The target was ketopantoate hydroxymethyltransferase from Paenibacillus.

Target sequence: MIPTTYLSELASFTNNRIAKVVVNESYAISSFSIKQVTAGTVEMEYVIPYGSVTEVTLIELKSQDDAVISSNAVYVPITSDTIIKQTIGIKGV

Starting nanobody, numbered sequentially along the chain: EVQLVESGGGLVQPGGSLRLSCAASGFTSSISIMGWFRQAPGQEREFVALIAIEGGDTDYEDSAKGRFTISRDNAKNTVYLQMNSLKPEDTGVYFCAAFVFDSLDNDLDDYWGQGTQVTVSS

Predicted structure:
Amino acid sequence: MIPTTYLSELASFTNNRIAKVVVNESYAISSFSIKQVTAGTVEMEYVIPYGSVTEVTLIELKSQDDAVISSNAVYVPITSDTIIKQTIGIKGV
Amino acid sequence: EVQLVESGGGLVQPGGSLRLSCAASGFTSSISIMGWFRQAPGQEREFVALIAIEGGDTDYEDSAKGRFTISRDNAKNTVYLQMNSLKPEDTGVYFCAAFVFDSLDNDLDDYWGQGTQVTVSS
């Protein structure tokens, strides 16, 4: 059984590393509406503004020093300010 | 097959030093985070130190700060824990862990070694 304290520590470390979101390798978002750890899960919410890109095809989470933390291919057309909700959990049990 | 192999444990007197190593092999995806956890008899497995493989950010549990140093040799796919000023409270089995992002669901998959015994006694 994986202890809750270990999940919390890893989630905290990961959350503290995430400084920004970069969409399509071109548009950076460093302001989060939500960025927190709950029960070993990193929870994030941010807005991709209308006019920043016409569609999102890649979302990267990056550190302050531009180290890639995660990279996800997606397809999200941007026709208005768009709220993105994203989580990072620990697989396994 | 994915493997994490720890070494460097042993018996040491209080105030002594040990250097743990963890060699990672068989990973098909890039490891995101590696770290060390310890488990004393009758206790839950506890966080000791973490290192981010890209960027090199580290974190330590409070009692390890100033005494333990985690480092990585990327060419060897190996992480180290230098433990100085060891105390009897540091006694336990030390486990290496690796955490890998699964790009399909953006979750971390955890992998564990078998552990190496560290005993600090007078």

Every structure and every judgment of binding below came from prediction, and none from measurement.

## Step 1: N106G + D110G

Both replacements fell in the binder's CDR3. N106 had hydrogen-bonded to target N72 and the backbone of target T87, and D110 to target Y6. The variant outperformed the starting design in silico and became the best design so far.

G106 only grazed the target, but G110 formed a backbone-to-backbone hydrogen bond with target K91. This extended the pairing of CDR3 with a target strand, which may have outweighed the lost side-chain bonds, although neither replacement was tested alone.

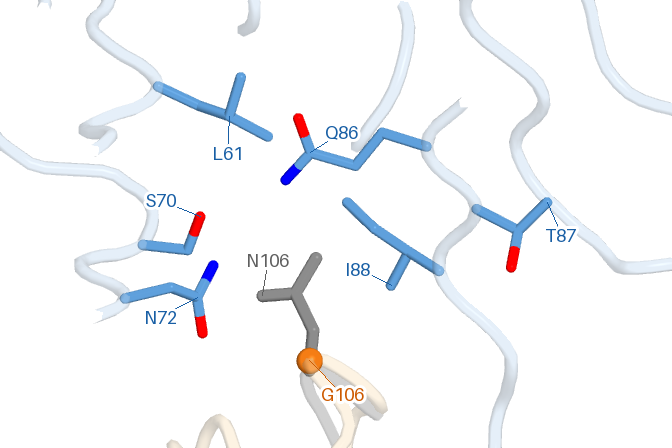
N106G near target N72, T87 and I88, with the old side chain in gray, the new residue in orange and the target's residues in blue. Only one of the repeated predictions is pictured each time, with dashes for its possible hydrogen bonds; only those that persist from model to model count as bonds in the text.

## Step 2: I33L + D105L

I33 in CDR1 had rested against L10 and F13 of a target helix, while D105 in CDR3 formed a salt bridge with target K91. The variant ranked level with the best design so far and was set aside.

L33 reached target F13 but not L10, and L105 made little contact. A new salt bridge from binder D107 to target K91 may have compensated for the one removed.

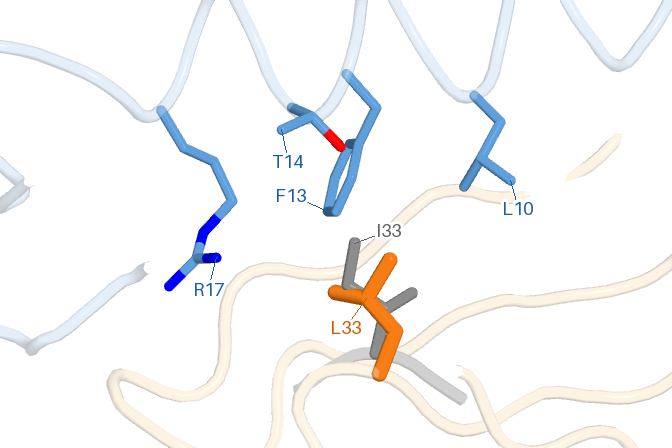
I33L beside target L10, F13, T14 and R17.

## Step 3: A52E + G106N

A52 in CDR2 had sat against target F13 and R17, and G106 in CDR3 had brushed target N72, T87 and I88. This pair gave a far poorer predicted binder and was dropped.

No reliable complex was predicted, so contacts could not explain the loss. One possibility was that glutamate crowded a space suited to alanine's methyl group.

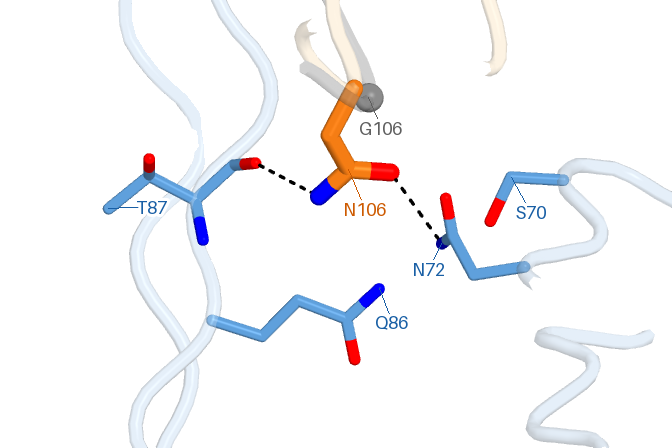
G106N with target S70, N72, Q86 and T87.

## Step 4: S32Q + D107G

S32 in CDR1 had lain at the fringe, near target R17 and I69. D107 in CDR3 had leaned on target G89 and K91 and hydrogen-bonded to the G89 backbone. The variant ranked lower and was not kept.

Q32 gained a bond to the backbone of target V68 and contact with I69, but G107 hardly met the strand, and binder D57 lost its salt bridge to target R17. Removing the side chain at 107 may have loosened the loop where it paired with the target.

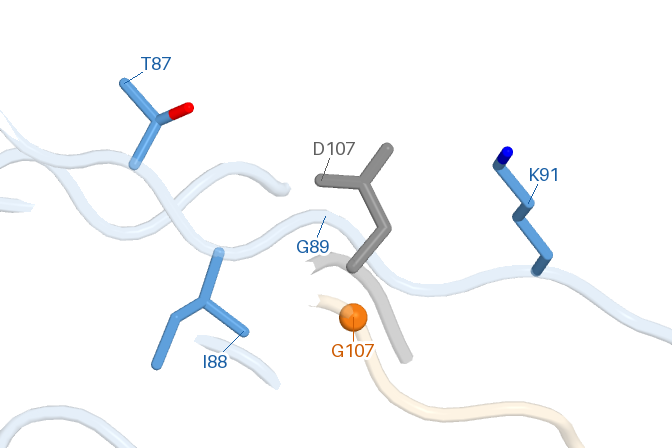
D107G against target T87, I88, G89 and K91.

## Step 5: L50V + G110A

L50 in CDR2 had covered target L10 and F13, and G110 in CDR3 had bonded through its backbone to target K91. Predicted binding was about the same, and neither replacement was retained.

V50 held on to target F13 alone, while A110 preserved the backbone bond. That bond evidently did not require glycine, and the shorter hydrophobic group at 50 seemed adequate.

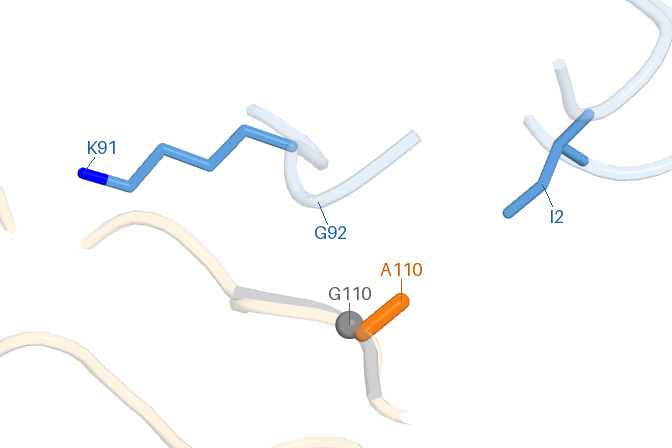
G110A near target I2, K91 and G92.

## Step 6: A52E + D59V

Both CDR2 residues had touched target F13, and A52 also met target R17. The variant underperformed the best design so far in silico and was discarded.

E52 formed a salt bridge with target R17 and V59 stayed on F13, but binder E54 lost its backbone hydrogen bond to R17. With step 3, this suggested that a larger residue at 52 disturbed the close approach of CDR2, even when its charge was complementary.

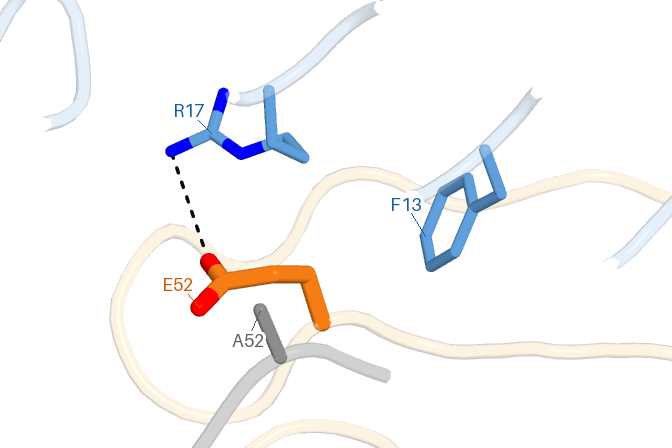
A52E facing target F13 and R17.

## Step 7: I51L + G110N

I51 in CDR2 had only skimmed target F13, whereas G110 in CDR3 held the backbone of target K91. The ranking hardly moved, so the best design so far stood.

L51 remained peripheral. N110 still bonded to the K91 backbone and also lay against target I90. As with alanine, keeping that bond seemed to matter more than adding a modest side chain.

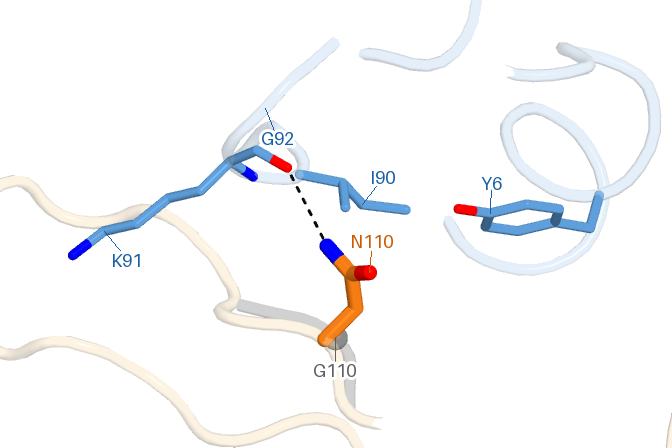
G110N among target Y6, I90, K91 and G92.

## Step 8: E54D + L108Q

E54 in CDR2 had hydrogen-bonded to target R17 and V68. L108 in CDR3 had nestled among target L10, I88 and I90, its backbone paired with target G89 and K91. The result was a poorer predicted binder and was not carried forward.

D54 kept the bonds of the glutamate. Q108 kept the backbone pairing but lost contact with target L10. The likelier cost was a polar amide among hydrocarbon side chains, which could not replace its hydrogen bonds to water.

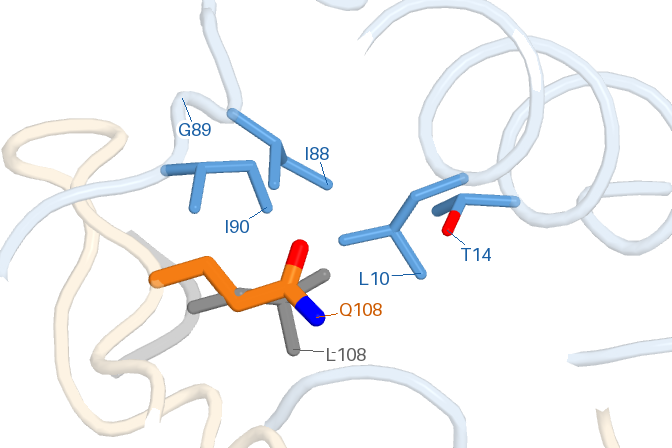
L108Q amid target L10, T14, I88 and I90.

## Step 9: D107Y + G110W

In CDR3, D107 had hydrogen-bonded to the backbone of target G89, and G110 to that of target K91. With aromatic residues at both positions, the design ranked lower and was set aside.

Y107 spread over target G89, I90 and K91 without the aspartate's bond. W110 kept its backbone bond and reached target I2 and I90. The lost bond, or the difficulty of fitting large rings along closely paired strands, may have outweighed the added surface.

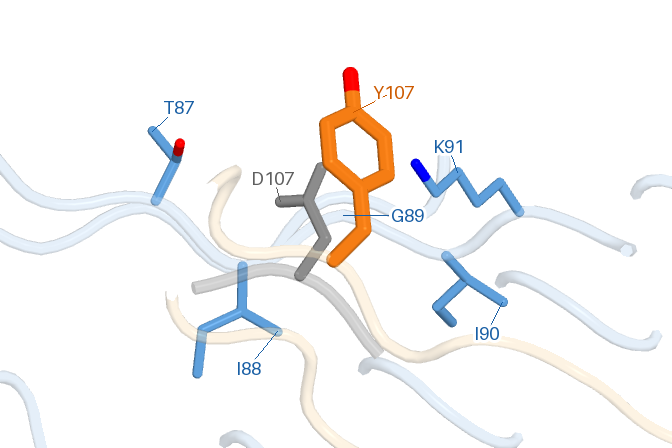
D107Y alongside target G89, I90 and K91.

## Step 10: D102P + D105L

Each of these CDR3 aspartates had formed a salt bridge with target K91. The variant underperformed in silico, and both aspartates stayed.

P102 scarcely reached target N72, to which L105 made a backbone hydrogen bond. Since D105L had been tolerated in step 2, the likely causes were proline's restriction of the loop or the removal of both charges together.

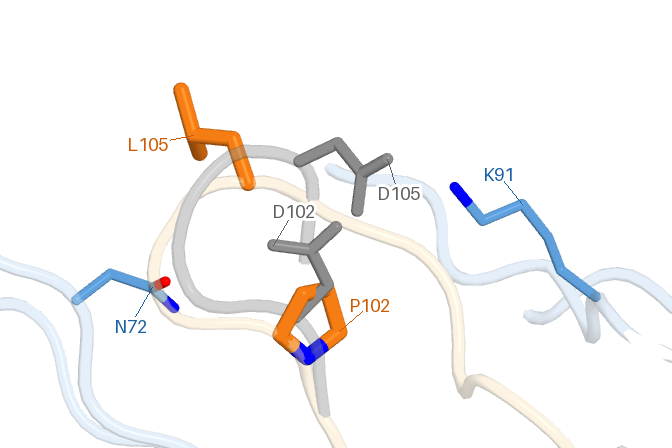
D102P + D105L with target N72 and K91.

## Step 11: S32D + E54K

S32 in CDR1 had made only glancing contact with target R17 and I69. E54 in CDR2 had bonded through its backbone to target R17 and through its side chain to the backbone of target V68. The variant was an equivalent predicted binder and was not adopted.

Both new residues made little contact, and binder D57 lost its salt bridge to target R17. The contacts did not explain why these losses were tolerated, though exposed polar bonds often contribute little because water competes for them.

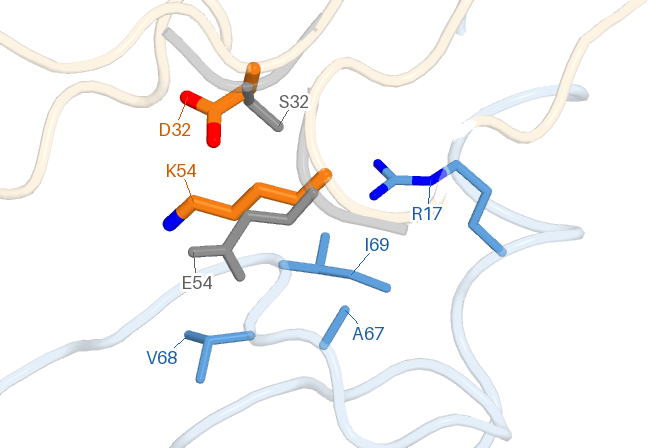
S32D + E54K near target R17, A67, V68 and I69.

## Step 12: G106N + D107T

In CDR3, G106 had lain loosely by target N72, T87 and I88, while D107 touched target G89 and K91 and bonded to the G89 backbone. The variant ranked higher and became the best design so far, with the original asparagine back at 106.

N106 hydrogen-bonded to target N72 and paired its backbone with target G89. T107 stayed against G89 and K91, and binder L108 gained target T14, although binder D102 lost its salt bridge. Threonine favors extended backbones and may have helped align the strand, but the effects of the two replacements were not separated.

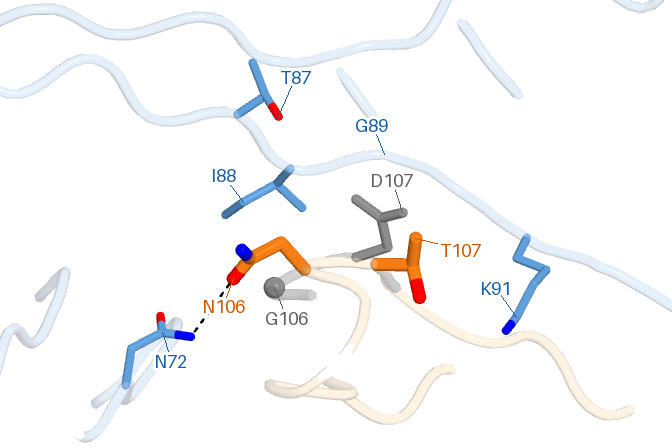
G106N + D107T beside target N72, I88, G89 and K91.

## Step 13: L50V + L108V

L50 in CDR2 had contacted target L10 and F13, and the side chain of L108 in CDR3 had reached target T14 and I88. Shortening both gave a far poorer predicted binder, which was discarded.

V108 kept the backbone pairing but touched target I90 in place of T14 and I88. Binder residues 50 and 33 both lost target L10. Because L50V had been tolerated in step 5, the result pointed to a need for leucine's reach at 108 as well as its hydrophobicity.

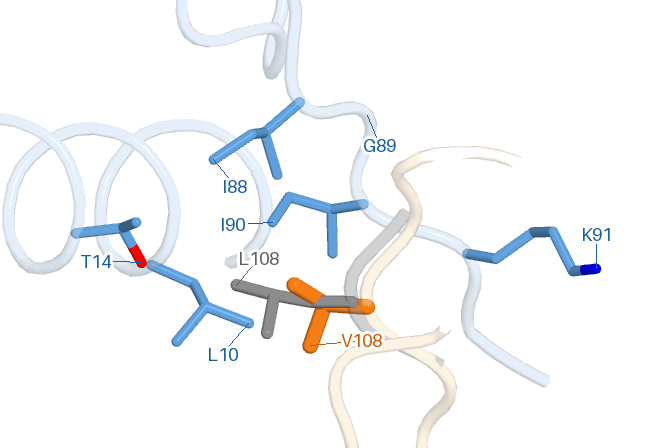
L108V among target L10, T14, I88 and I90.

## Step 14: D57E + F101Y

D57 in CDR2 had touched target F13 and formed a salt bridge with R17, while F101 in CDR3 lay on target S70 and I88. The pair outperformed the best design so far in silico, and both replacements were carried forward.

E57 kept the old contacts and also lay along target R17. Y101 preserved the ring contacts and added a hydrogen bond to target N72, and binder F99 regained target Y6. Either replacement could have helped, since each added an interaction while conserving the existing chemistry.

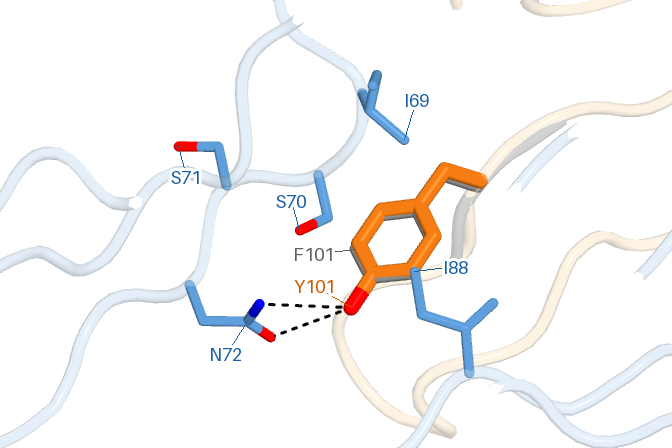
F101Y with target S70, N72 and I88.

## Step 15: S103T + L108N

In CDR3, S103 had grazed target S71 and N72. L108 had met target T14 and I88 and paired with the backbone of target G89 and K91. The variant ranked far lower and was dropped.

T103 gained contacts with target N72 and I88, but N108 lost the strand pairing and touched only target I90. Binder Y101 also lost its bond to N72, and binder D105 its salt bridge. A short polar residue at 108 probably failed to anchor the loop.

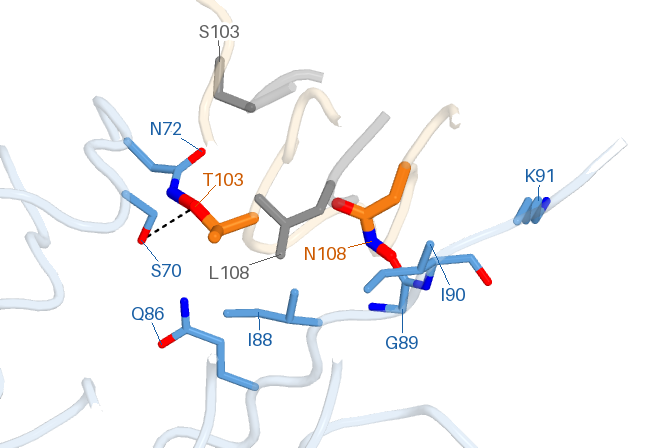
S103T + L108N near target N72, I88, G89, I90 and K91.

## Step 16: E57Y + T58V

In CDR2, E57 had rested on target F13 and R17 and paired with the arginine's charge, while T58 made minimal contact with F13. This design underperformed in silico and was not kept.

Y57 covered target F13, N16 and R17 but could form no salt bridge, and binder E54 lost its backbone bond to R17. V58 stayed peripheral, so the ring was probably a poorer partner for the arginine than the carboxylate had been.

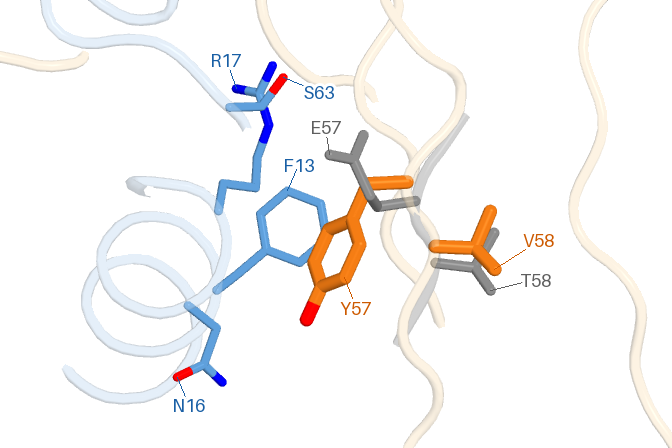
E57Y + T58V facing target F13, N16 and R17.

## Step 17: Y101T + L108D

In CDR3, Y101 had lain on target S70 and I88 and bonded to N72, while L108 touched target T14 and I88 and paired with the strand. The variant ranked far below the best design so far and was discarded.

The prediction gave no dependable binding arrangement. Placing a charge in a hydrophobic site while removing an aromatic ring was a plausible cause, in keeping with the other replacements at 108.

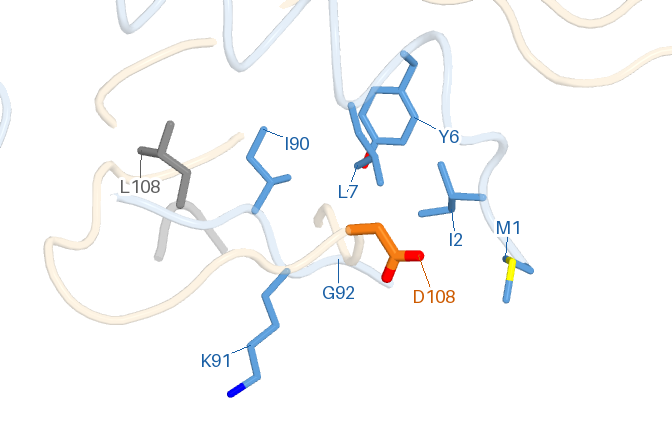
L108D laid onto the earlier design's pose, near target I2, Y6, L7, I90 and K91.

## Step 18: I33V + F99Y

I33 in CDR1 had touched target L10 and F13, and F99 in CDR3 target Y6 and L10. The variant performed about equally in silico, leaving the best design so far unchanged.

V33 retained only target F13, and Y99 only target L10. As in step 2, partial coverage at 33 seemed sufficient, perhaps because other binder residues shared the same helical face.

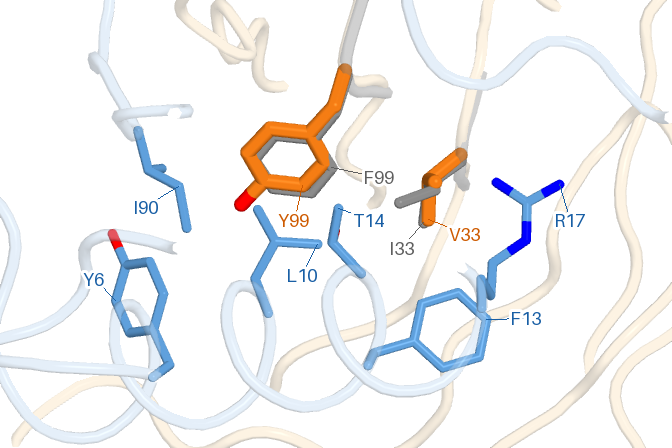
I33V + F99Y against target Y6, L10 and F13.

## Step 19: S32N + E54R

S32 in CDR1 had just brushed target R17. E54 in CDR2 had bonded to that arginine through its backbone and touched target A67. The variant ranked about the same and was not adopted.

N32 added hydrogen bonds to target R17 and the I69 backbone, while R54 kept the backbone bond but left A67. Together with step 11, this suggested that charge at 54 mattered little.

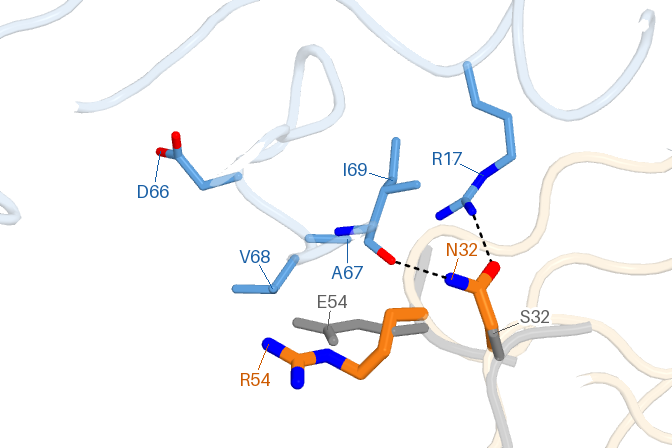
S32N + E54R with target R17, A67, V68 and I69.

## The final design and what the target favored

The overall best was the design from step 14, a far better predicted binder than the start, with a confidently modelled interface. It carried D57E + F101Y + D107T + D110G, position 106 having returned to asparagine.

Final sequence: EVQLVESGGGLVQPGGSLRLSCAASGFTSSISIMGWFRQAPGQEREFVALIAIEGGETDYEDSAKGRFTISRDNAKNTVYLQMNSLKPEDTGVYFCAAFVYDSLDNTLDGYWGQGTQVTVSS

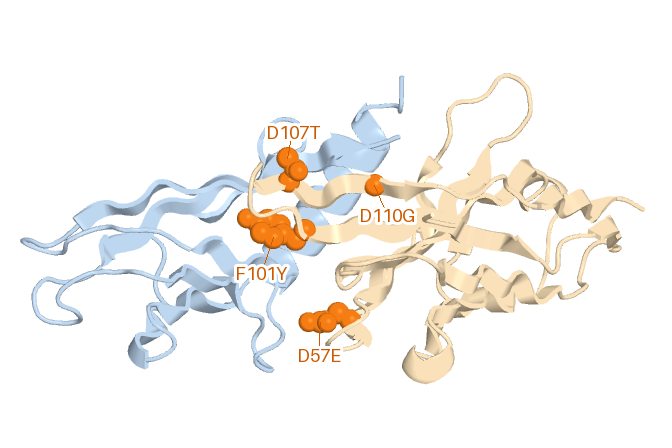
The whole final complex, with the target in pale blue, the binder in pale orange and the side chains that differ from the start as orange spheres.

The predictions favored a CDR3 that paired its backbone with target G89 and K91 through binder positions 106, 108 and 110. Leucine at 108 was the clearest preference, since every variant with a shorter, polar or charged residue there ranked lower. Around it, the favored design had asparagine at 106, a compact threonine at 107 and glycine at 110, where alanine and asparagine were also tolerated. Tyrosine at 101 supplied a ring for target S70 and I88 and a hydrogen bond for N72.

On the target helix, the predictions favored hydrophobic cover for Y6, L10 and F13 from binder positions 33, 50 and 99, with some freedom of shape and with support from framework F37 and W112. Near target R17 they favored a small alanine at 52 and an acidic residue at 57, while binder positions 32 and 54 were more permissive.

The choices to avoid were glutamate at 52, tyrosine at 57, glycine at 107, large rings at 107 and 110 together, and proline at 102 combined with loss of the acid at 105. Because replacements always came in pairs, each of these single-position preferences remained an inference.